The target is an AraC effector-binding domain-containing protein from Spirochaetia.

Target sequence: MEGLSDLELVERPGFSLVYIEARGPFETECPRAWKEFWESAGSLDRSHIQAVLALSRMDESRDGDDRFHYQAGVQMQSFPDPLPEPLKQRQAAGGRFARFVLQGPYENLAGAYPRAFQLVAERGLEIRDEFCLEIYLNDPTETPVSDLLTEILIPVN

Starting binder: MSLVLYYFVRYFKQLLKKGDKEGLKELLEMLEKYPPKNNPDWEKFEPLVEEVIENFDDFKFFF

Predicted structure:
């Protein structure tokens, strides 16, 4: 996969997450979650935003399309007080991850995940039933699409 | 359906929308290398990818 880094094993601490919750088809729910997030995030102290990220997992306790579980938001230096509605906050878990970085347009993310999962399997690593993280390392409004950097963290045992 | 399968299906849909036959062949190679055992959803997905590749000109007009 062009633009995708090698697999790096990393240990990450937990972090404070402020987010919009979404469940359902990726194609409709993820854009809606981001739109709602930024519409609600105006009062957040931008100097306290440490990362912009999406979190994803499959929730097998649900049925059909509602099994896809997505959270769109930011890592904060500390939880905001007050928390603007309808934003949620939680302490996100850390742990061991298989780390990849994709350089290039966000449309290449769809192909990057199968390749990343293949590399995880080739290393004999077991994926944990936790959120995968997708961290947007640079600002798309200021960055040429060929220079965009997206971090993919797959939770592993 | 696992998150892994979910992302493979998402990529498959993108490749169909683009009409990218070579990408579909690459996807099939991934599935053949790491077939999940005893998973009915995976057992259905791989033959679907094969059928689309074999009949590509017939399927590209639906996406």
């Amino acid at each position: 996969m062009e633009g995708l880094s090698d697999l790096e094993l990393v240990e990450r601490p937990g972090f404070s997450l402020v987010y919009i919750e979404a469940r359902g088809p990726f194609e409709t729910e993820c854009p809606r979650a981001w739109k709602e997030f930024w519409e609600s995030a105006g009062s957040l102290d931008r100097s306290h935003i440490q990362a912009v990220l999406a979190l994803s997992r499959m929730d097998e306790s649900r049925d059909g399309d509602d099994r896809f579980h997505y959270q769109a938001g930011v890592q904060m230096q500390s939880f905001p007080d007050p928390l603007p509605e309808p934003l949620k906050q939680r302490q996100a878990a850390g742990g061991r991850f298989a780390r990849f970085v994709l350089q290039g347009p966000y449309e290449n993310l769809a192909g990057a995940y199968p390749r990343a999962f293949q590399l995880v399997a080739e290393r004999g690593l077991e994926i944990r039933d936790e959120f995968c993280l997708e961290i947007y390392l640079n600002d798309p409004t200021e960055t040429p699409v060929s220079d965009l950097l997206t971090e993919i963290l797959i939770p592993v045992n | 359906m696992s998150l892994v399968l979910y992302y493979f299906v998402r990529y498959f849909k993108q490749l169909l929308k683009k009409g990218d036959k070579e990408g579909l062949k690459e996807l099939l190679e991934m599935l053949e290398k790491y077939p999940p055992k005893n998973n009915p959803d995976w057992e259905k997905f791989e033959p679907l990818v094969e059928e689309v590749i074999e009949n590509f000109d017939d399927f590209k007009f639906f996406f």

All structures and binding outcomes here come from computation rather than experiment.

## Step 1: L3I/V4E/K33R

In the binder's first helix, L3 rests against target R57, M58, F68 and C132, and V4 against F117. In its second helix, K33 forms a salt bridge with target E122. After L3I/V4E/K33R, the predicted affinity is higher, making this the best design so far.

I3 keeps target R57 and M58 and picks up F117, while E4 reaches both F117 and I127. R33 gives up the salt bridge and only grazes target Q118. A better fit near the binder's N-terminus may explain the gain, but no edit is isolated.

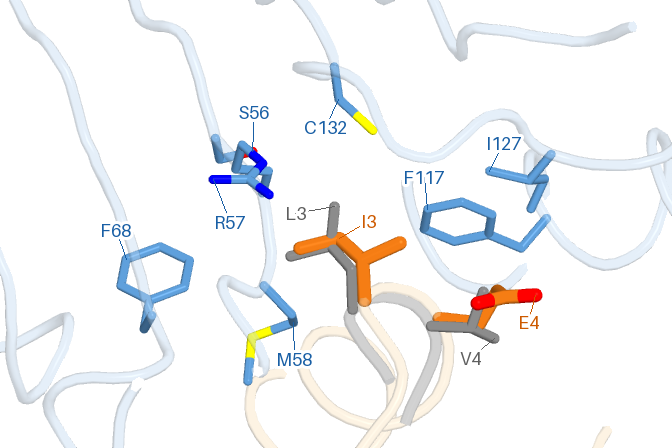
L3I/V4E near target M58, F117 and I127, with old side chains gray, new ones orange and target residues blue. Only one of the repeated predictions is pictured each time, with dashes for its possible hydrogen bonds; the text goes by what most predictions agree on, which may be fewer bonds.

## Step 2: E4P

The binder is altered by E4P, replacing the residue that lies on target F117 and I127. Its modelled grip loosens, and E4 stays.

P4 retains only F117. Binder M1 and D41 find new contacts, but I3 loses target R57 and M58, and Y6 loses its hydrogen bond to the target F26 backbone. Proline's rigid ring probably changes how the start of the helix sits.

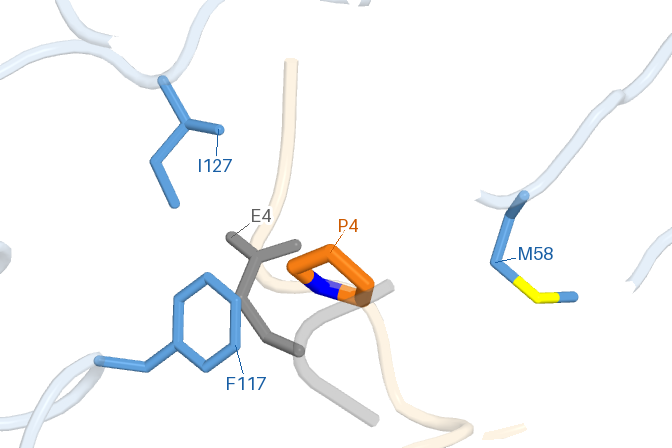
E4P with target M58, F117 and I127.

## Step 3: K17G/L24V/F63Y

Binder K17 (first helix), L24 (second helix) and F63 (C-terminus) have no lasting contact with the target. Once K17G/L24V/F63Y is made, the predicted interaction is severely undermined, and the edits are dropped.

The new residues also stay off the target. Binder I3 gains some packing, while E4 loses target I127 and Q14 loses its hydrogen bond to E107. These changes hardly explain so large a fall. Glycine and valine both favor helices less than the residues they replace, so the fold may suffer.

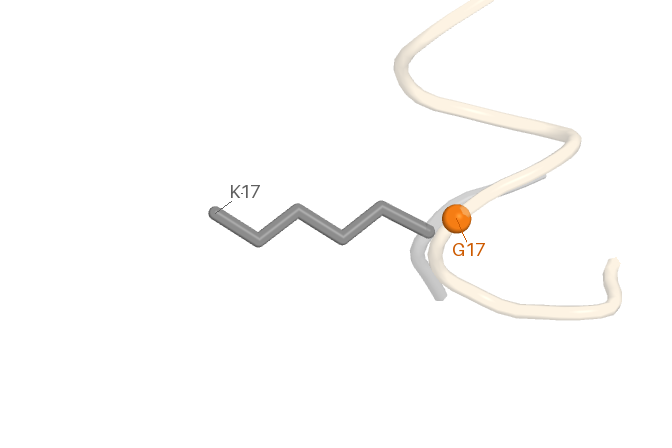
K17G, with no target residue close enough to draw.

## Step 4: Y7E

Binder Y7, in the first helix, hydrogen-bonds to target S56 and packs against Y113 and F117. Predicted binding after Y7E is sharply reduced, so Y7 is kept.

No reliable bound arrangement emerges. The likely problem is that glutamate puts a charge against aromatic rings, where nothing repays the cost of shedding its water.

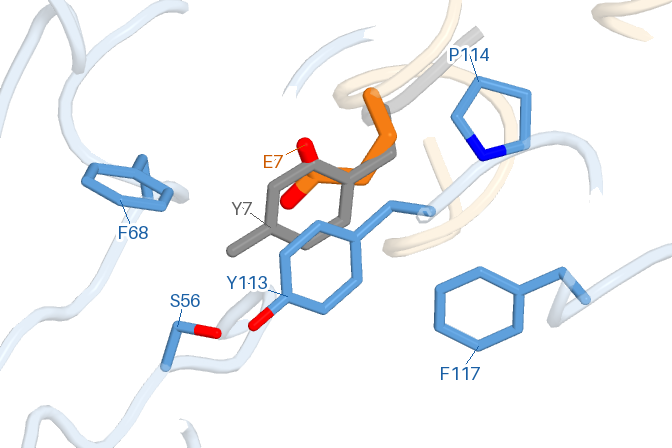
Y7E with target S56, Y113 and F117.

## Step 5: I3Q/Y11E/Y34I

Binder I3 touches target R57, M58 and F117, Y11 covers A110, G111 and P114, and the loop residue Y34 meets F117, Q118 and A121. After I3Q/Y11E/Y34I, the predicted affinity is much lower, and none is retained.

The binder has no convincing placement. Two edits put polar groups on largely nonpolar surface, a plausible cause, though their shares cannot be separated.

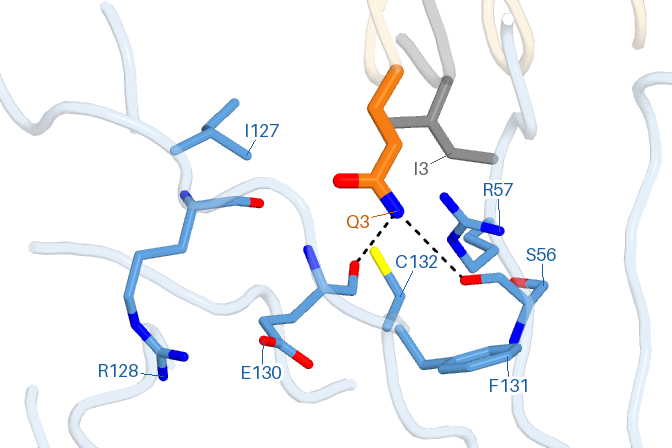
I3Q with target S56, R57, I127 and C132.

## Step 6: S2I/E4K/R10E

The binder is altered by S2I/E4K/R10E. Its S2 only brushes target M58, E4 lies on F117 and I127, and R10, in the first helix, lies on F26 and A110. The modelled grip weakens drastically, and the set is discarded.

The complex is too uncertain to read contacts from. Either charge reversal could be responsible. R10E, for instance, may place an acid uncomfortably near target E27.

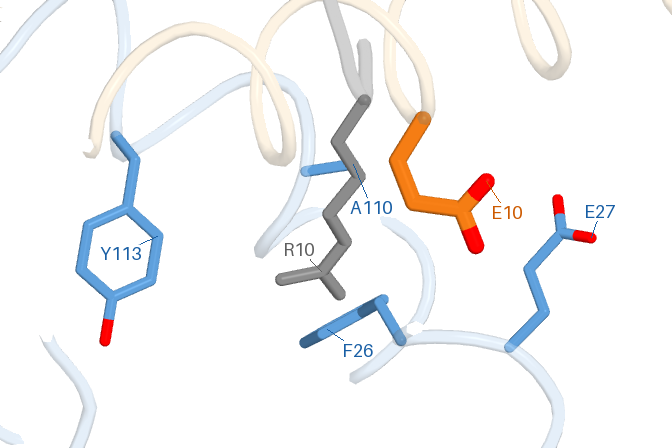
R10E with target F26, E27, A110 and Y113.

## Step 7: E4Q/Y11A/F63Y

Binder E4 contacts target F117 and I127, Y11 spans A110, G111 and P114, and F63 is off the interface. Once E4Q/Y11A/F63Y is made, the computed interaction is weakened, so the best design so far stands.

Q4 holds only target F117, A11 only P114, and Y63 nothing. Binder L27 takes over from F8 in touching P114. Thinner packing may contribute, but the loss cannot be assigned to one edit.

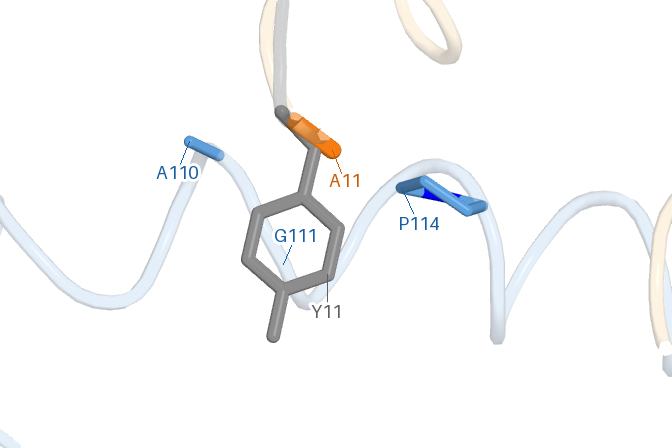
Y11A with target A110, G111 and P114.

## Step 8: Y6W/R10M/M30H

Binder Y6, in the first helix, hydrogen-bonds to the target F26 backbone and packs against F26, M58 and F68. R10 touches target F26 and A110, and M30, in the second helix, touches P114 and R115. Predicted binding after Y6W/R10M/M30H is greatly reduced, and the edits are rejected.

No trustworthy complex results. Tryptophan is bulkier than tyrosine and lacks its hydroxyl, while histidine brings polarity to target P114. Either could matter, as could losing the arginine.

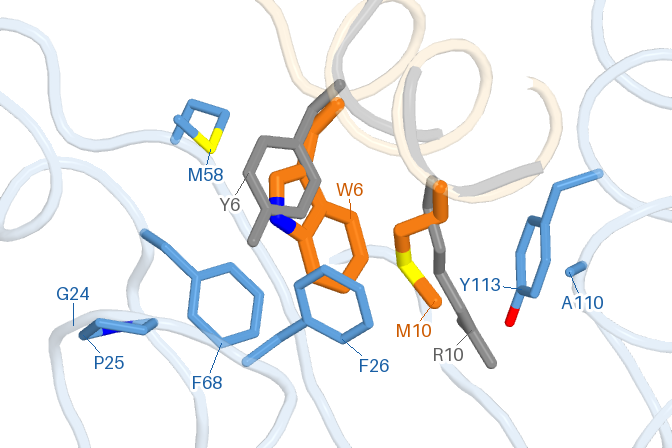
Y6W/R10M with target F26, M58, F68 and A110.

## Step 9: M1Q/Q14M/P35M

Binder M1 packs against target M58 and makes a backbone hydrogen bond to E60. Q14, in the first helix, bonds to the target E107 backbone and touches A110, while the loop residue P35 has no regular partner. After M1Q/Q14M/P35M, the predicted affinity is lower, and the edits are set aside.

Q1 merely skims target I127, R128 and D129, M14 keeps only A110, and M35 makes no stable contact. Binder M30 also loses target R115. Giving up a hydrogen bond at each end of the first helix is a plausible cause.

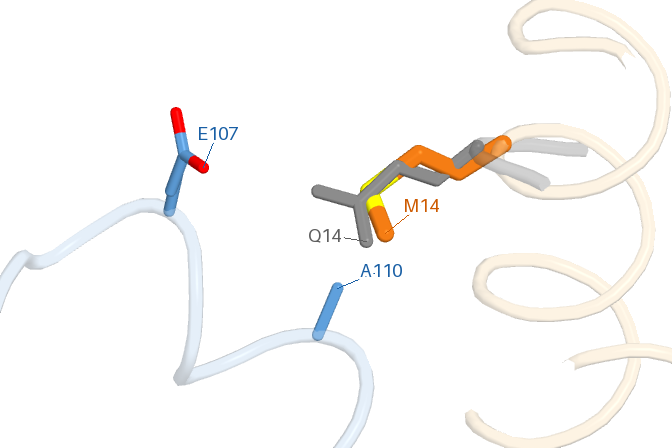
Q14M with target E107 and A110.

## Step 10: Y7M/R33S/Y34L

The binder is altered by Y7M/R33S/Y34L. Its Y7 bonds to target S56 and packs against Y113 and F117, R33 grazes Q118, and Y34 meets F117, Q118 and A121. The modelled grip tightens, and this becomes the best design so far.

M7 keeps both aromatic partners without the hydrogen bond. S33 now hydrogen-bonds to target Q118, L34 packs against that same residue, and I3 trades F117 for S56 and C132. Credit cannot be divided, but alongside Y7E this suggests that position 7 needs nonpolar packing more than a hydroxyl.

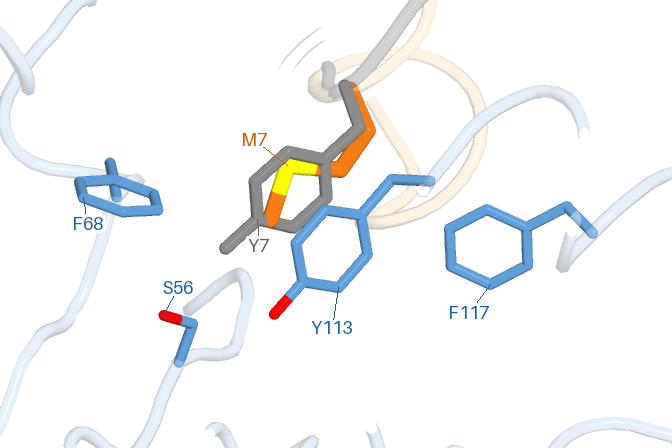
Y7M with target S56, F68, Y113 and F117.

## Step 11: Y6K

Binder Y6 sits against target F26, M58 and F68 and bonds to the F26 backbone. Once Y6K is made, the predicted interaction is badly undermined, so Y6 remains.

The binder shifts position, K6 finds no lasting partner, and I3 loses target F68. A flexible, charged lysine apparently cannot replace a ring that fills a hydrophobic site while its hydroxyl anchors to the backbone.

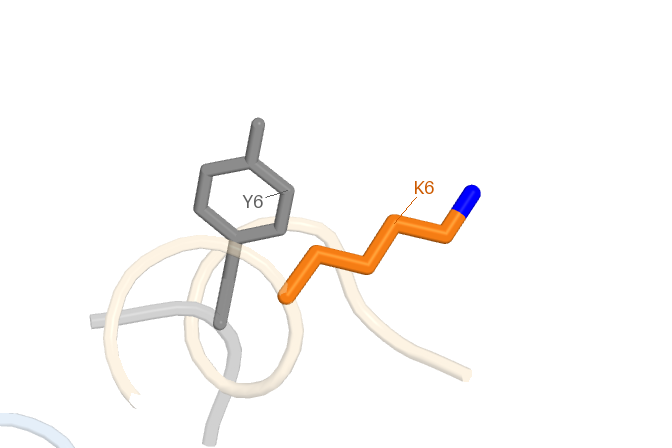
Y6K with the old binder laid onto the new pose and no target residue near enough to draw.

## Step 12: M30S

Binder M30 now rests on target P114 and Q118. Predicted binding after M30S is steeply reduced, and the edit is dropped.

The binder cannot be placed with confidence. Serine is probably too small and polar to cover the proline ring, and may also support the binder's own helix packing less well.

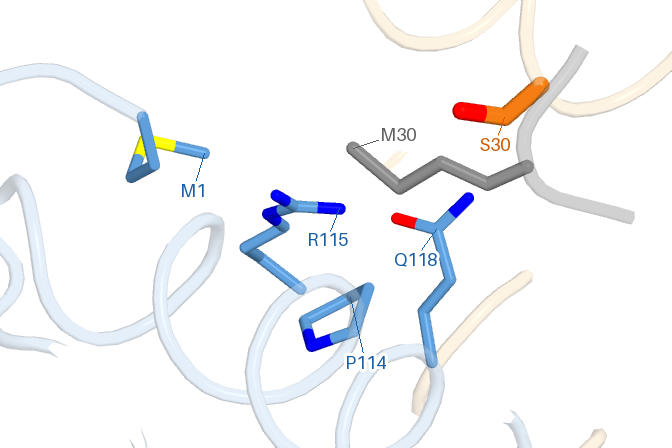
M30S laid onto the earlier design's pose, with target P114, R115 and Q118.

## Step 13: M30I

The same binder methionine, on target P114 and Q118, is changed again. After M30I, the predicted affinity is higher, giving a new best design so far.

I30 keeps both contacts, while binder F8 gains target F117 and L27 gains P114. The compact, branched hydrophobe seems to let its neighbors settle closer to the target helix.

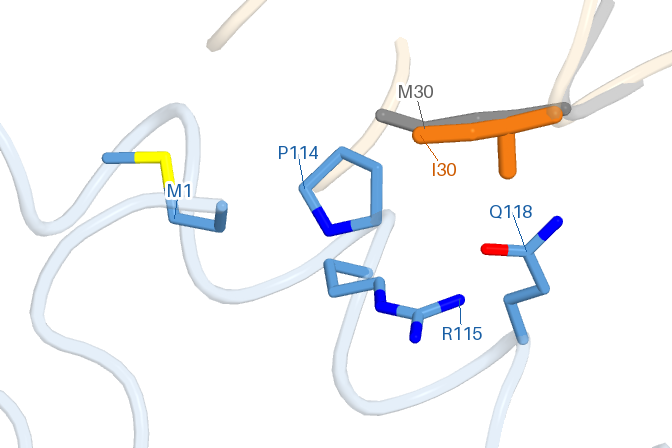
M30I with target P114, R115 and Q118.

## Step 14: Y11A/K44E/F61K

The binder is altered by Y11A/K44E/F61K. Its Y11 covers target A110, G111 and P114, whereas K44 and F61, in the third helix, are off the interface. The modelled grip stays about as it was, and the edits are not adopted.

A11 touches only target P114, E44 and K61 stay clear, and binder M1 picks up target M58. The ring at position 11 looks dispensable here, unless the other changes compensate.

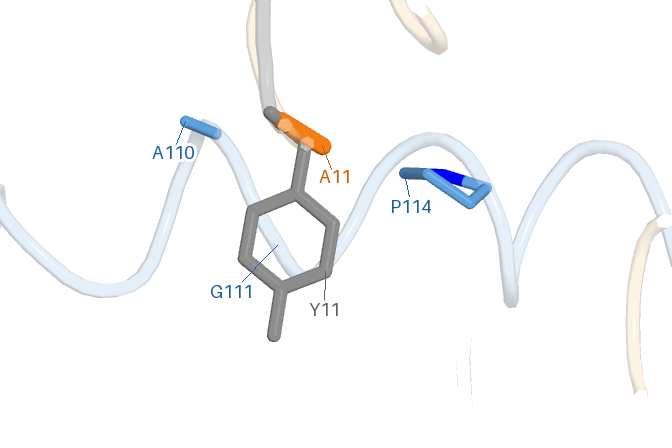
Y11A beside target A110, G111 and P114.

## Step 15: L15Y

Binder L15, in the first helix, has no persistent target contact. Once L15Y is made, the computed interaction is heavily undermined, so leucine stays.

Y15 does not engage the target either, yet binder E4 loses target I127 and R10 loses A110. The effect appears indirect: the larger ring may disturb the packing that positions this helix.

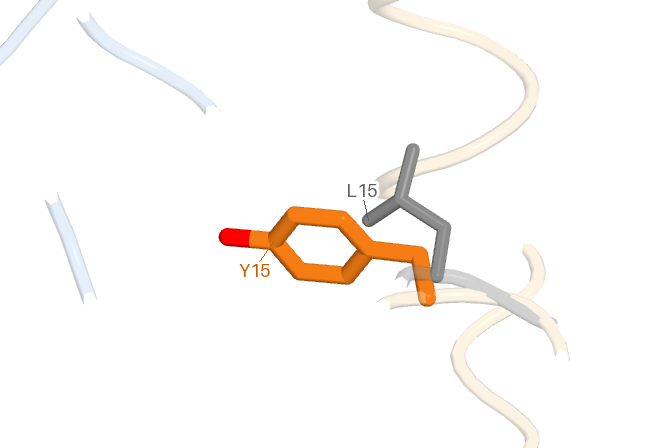
L15Y, with no target residue within drawing range.

## Step 16: I3Y/Y6L/I30M

Binder I3 packs against target S56, R57, M58, F68 and C132. Y6 engages target F26, M58 and F68, and I30 touches P114 and Q118. Predicted binding after I3Y/Y6L/I30M is greatly reduced, and all three are rejected.

Y3 swaps target R57 for F117 and M30 adds R115, but L6 keeps only F68 and has no hydrogen bond. The binder contacts gained in step 13 vanish, as does E4's with target I127. Losing Y6 is a likely contributor, on top of reversing M30I.

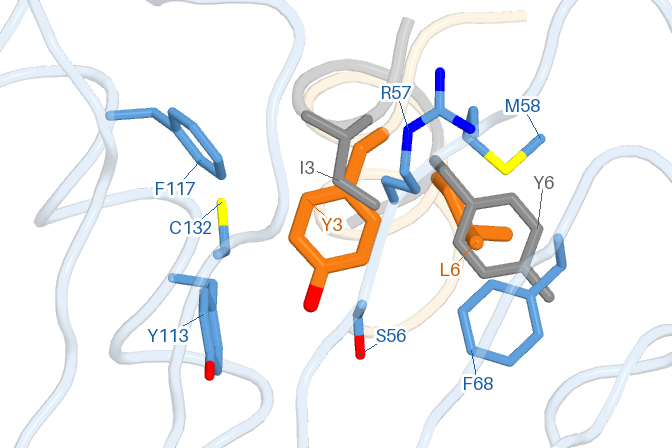
I3Y/Y6L with target S56, M58, F68, F117 and C132.

## Step 17: Y11A/L48Y/D57E

Binder Y11 lies across target A110, G111 and P114, while L48 and D57, in the third helix, make no regular contact. After Y11A/L48Y/D57E, the predicted affinity is about the same, and the best design so far is retained.

A11 again keeps only target P114, and Y48 and E57 remain off the interface. With different companion edits from step 14, this strengthens the case that Y11's extra contacts add little.

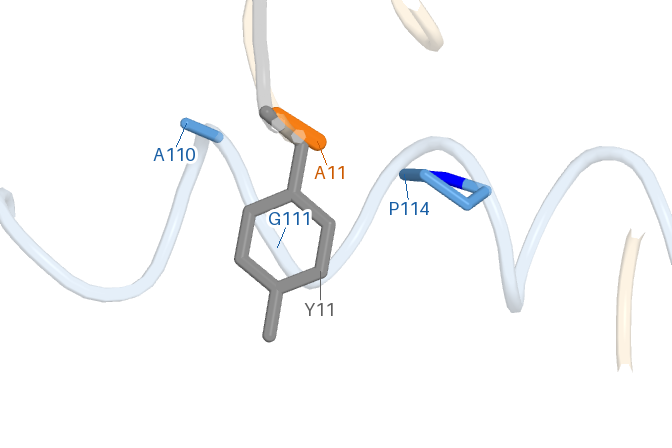
Y11A next to target A110, G111 and P114.

## Step 18: V52A

The binder is altered by V52A, at a third-helix position that does not engage the target. Its modelled grip is essentially unchanged, and V52 is kept.

A52 also stays clear. Binder E4 loses target I127 at no evident cost, suggesting that this contact is minor.

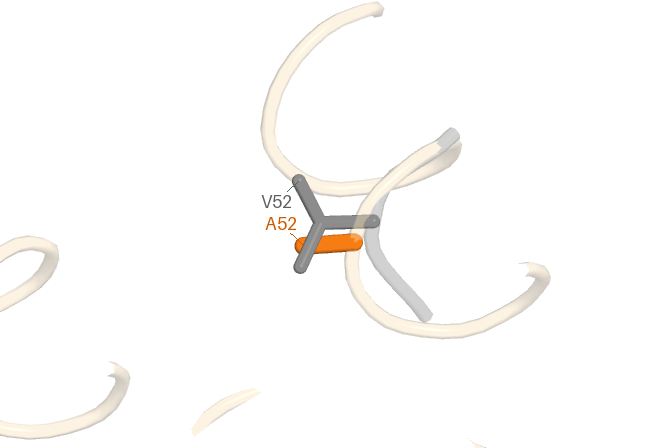
V52A, with no target residue close enough to show.

## What this target wants

The best design overall comes from step 13 and carries L3I/V4E/Y7M/M30I/K33S/Y34L relative to the start. It is predicted to bind far better than the starting binder, with a confidently modelled interface.

Final binder: MSIELYMFVRYFKQLLKKGDKEGLKELLEILESLPPKNNPDWEKFEPLVEEVIENFDDFKFFF

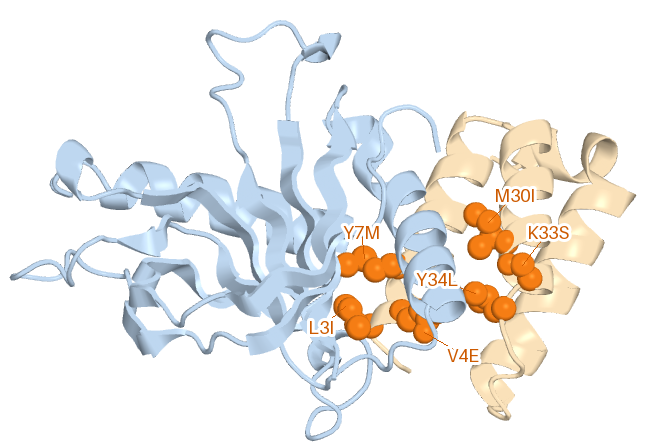
The whole final complex, with the target pale blue, the binder pale orange and side chains that differ from the start as orange spheres.

The predictions favor a mostly hydrophobic face on the binder's first helix. Position 6 is best as tyrosine, packing against target F26, M58 and F68 and bonding to the F26 backbone. Position 7 wants a nonpolar side chain such as methionine against target Y113 and F117, and isoleucine at position 3 suits the patch around target M58, F68 and C132. Binder M1, E4, R10 and Q14 are worth keeping, though the evidence comes mostly from combined edits. Position 11 can tolerate alanine.

On the second helix, position 30 favors isoleucine over methionine, and strongly over serine, against target P114, with binder F8 and L27 packing alongside. Binder S33 and L34 appear to suit target Q118.

The predictions argue against lysine at binder position 6, glutamate at 7, proline at 4 and tyrosine at 15. The third helix tolerates the edits tried, but edits off the interface in the first two helices call for care, probably because they can disturb the fold that presents the binding face.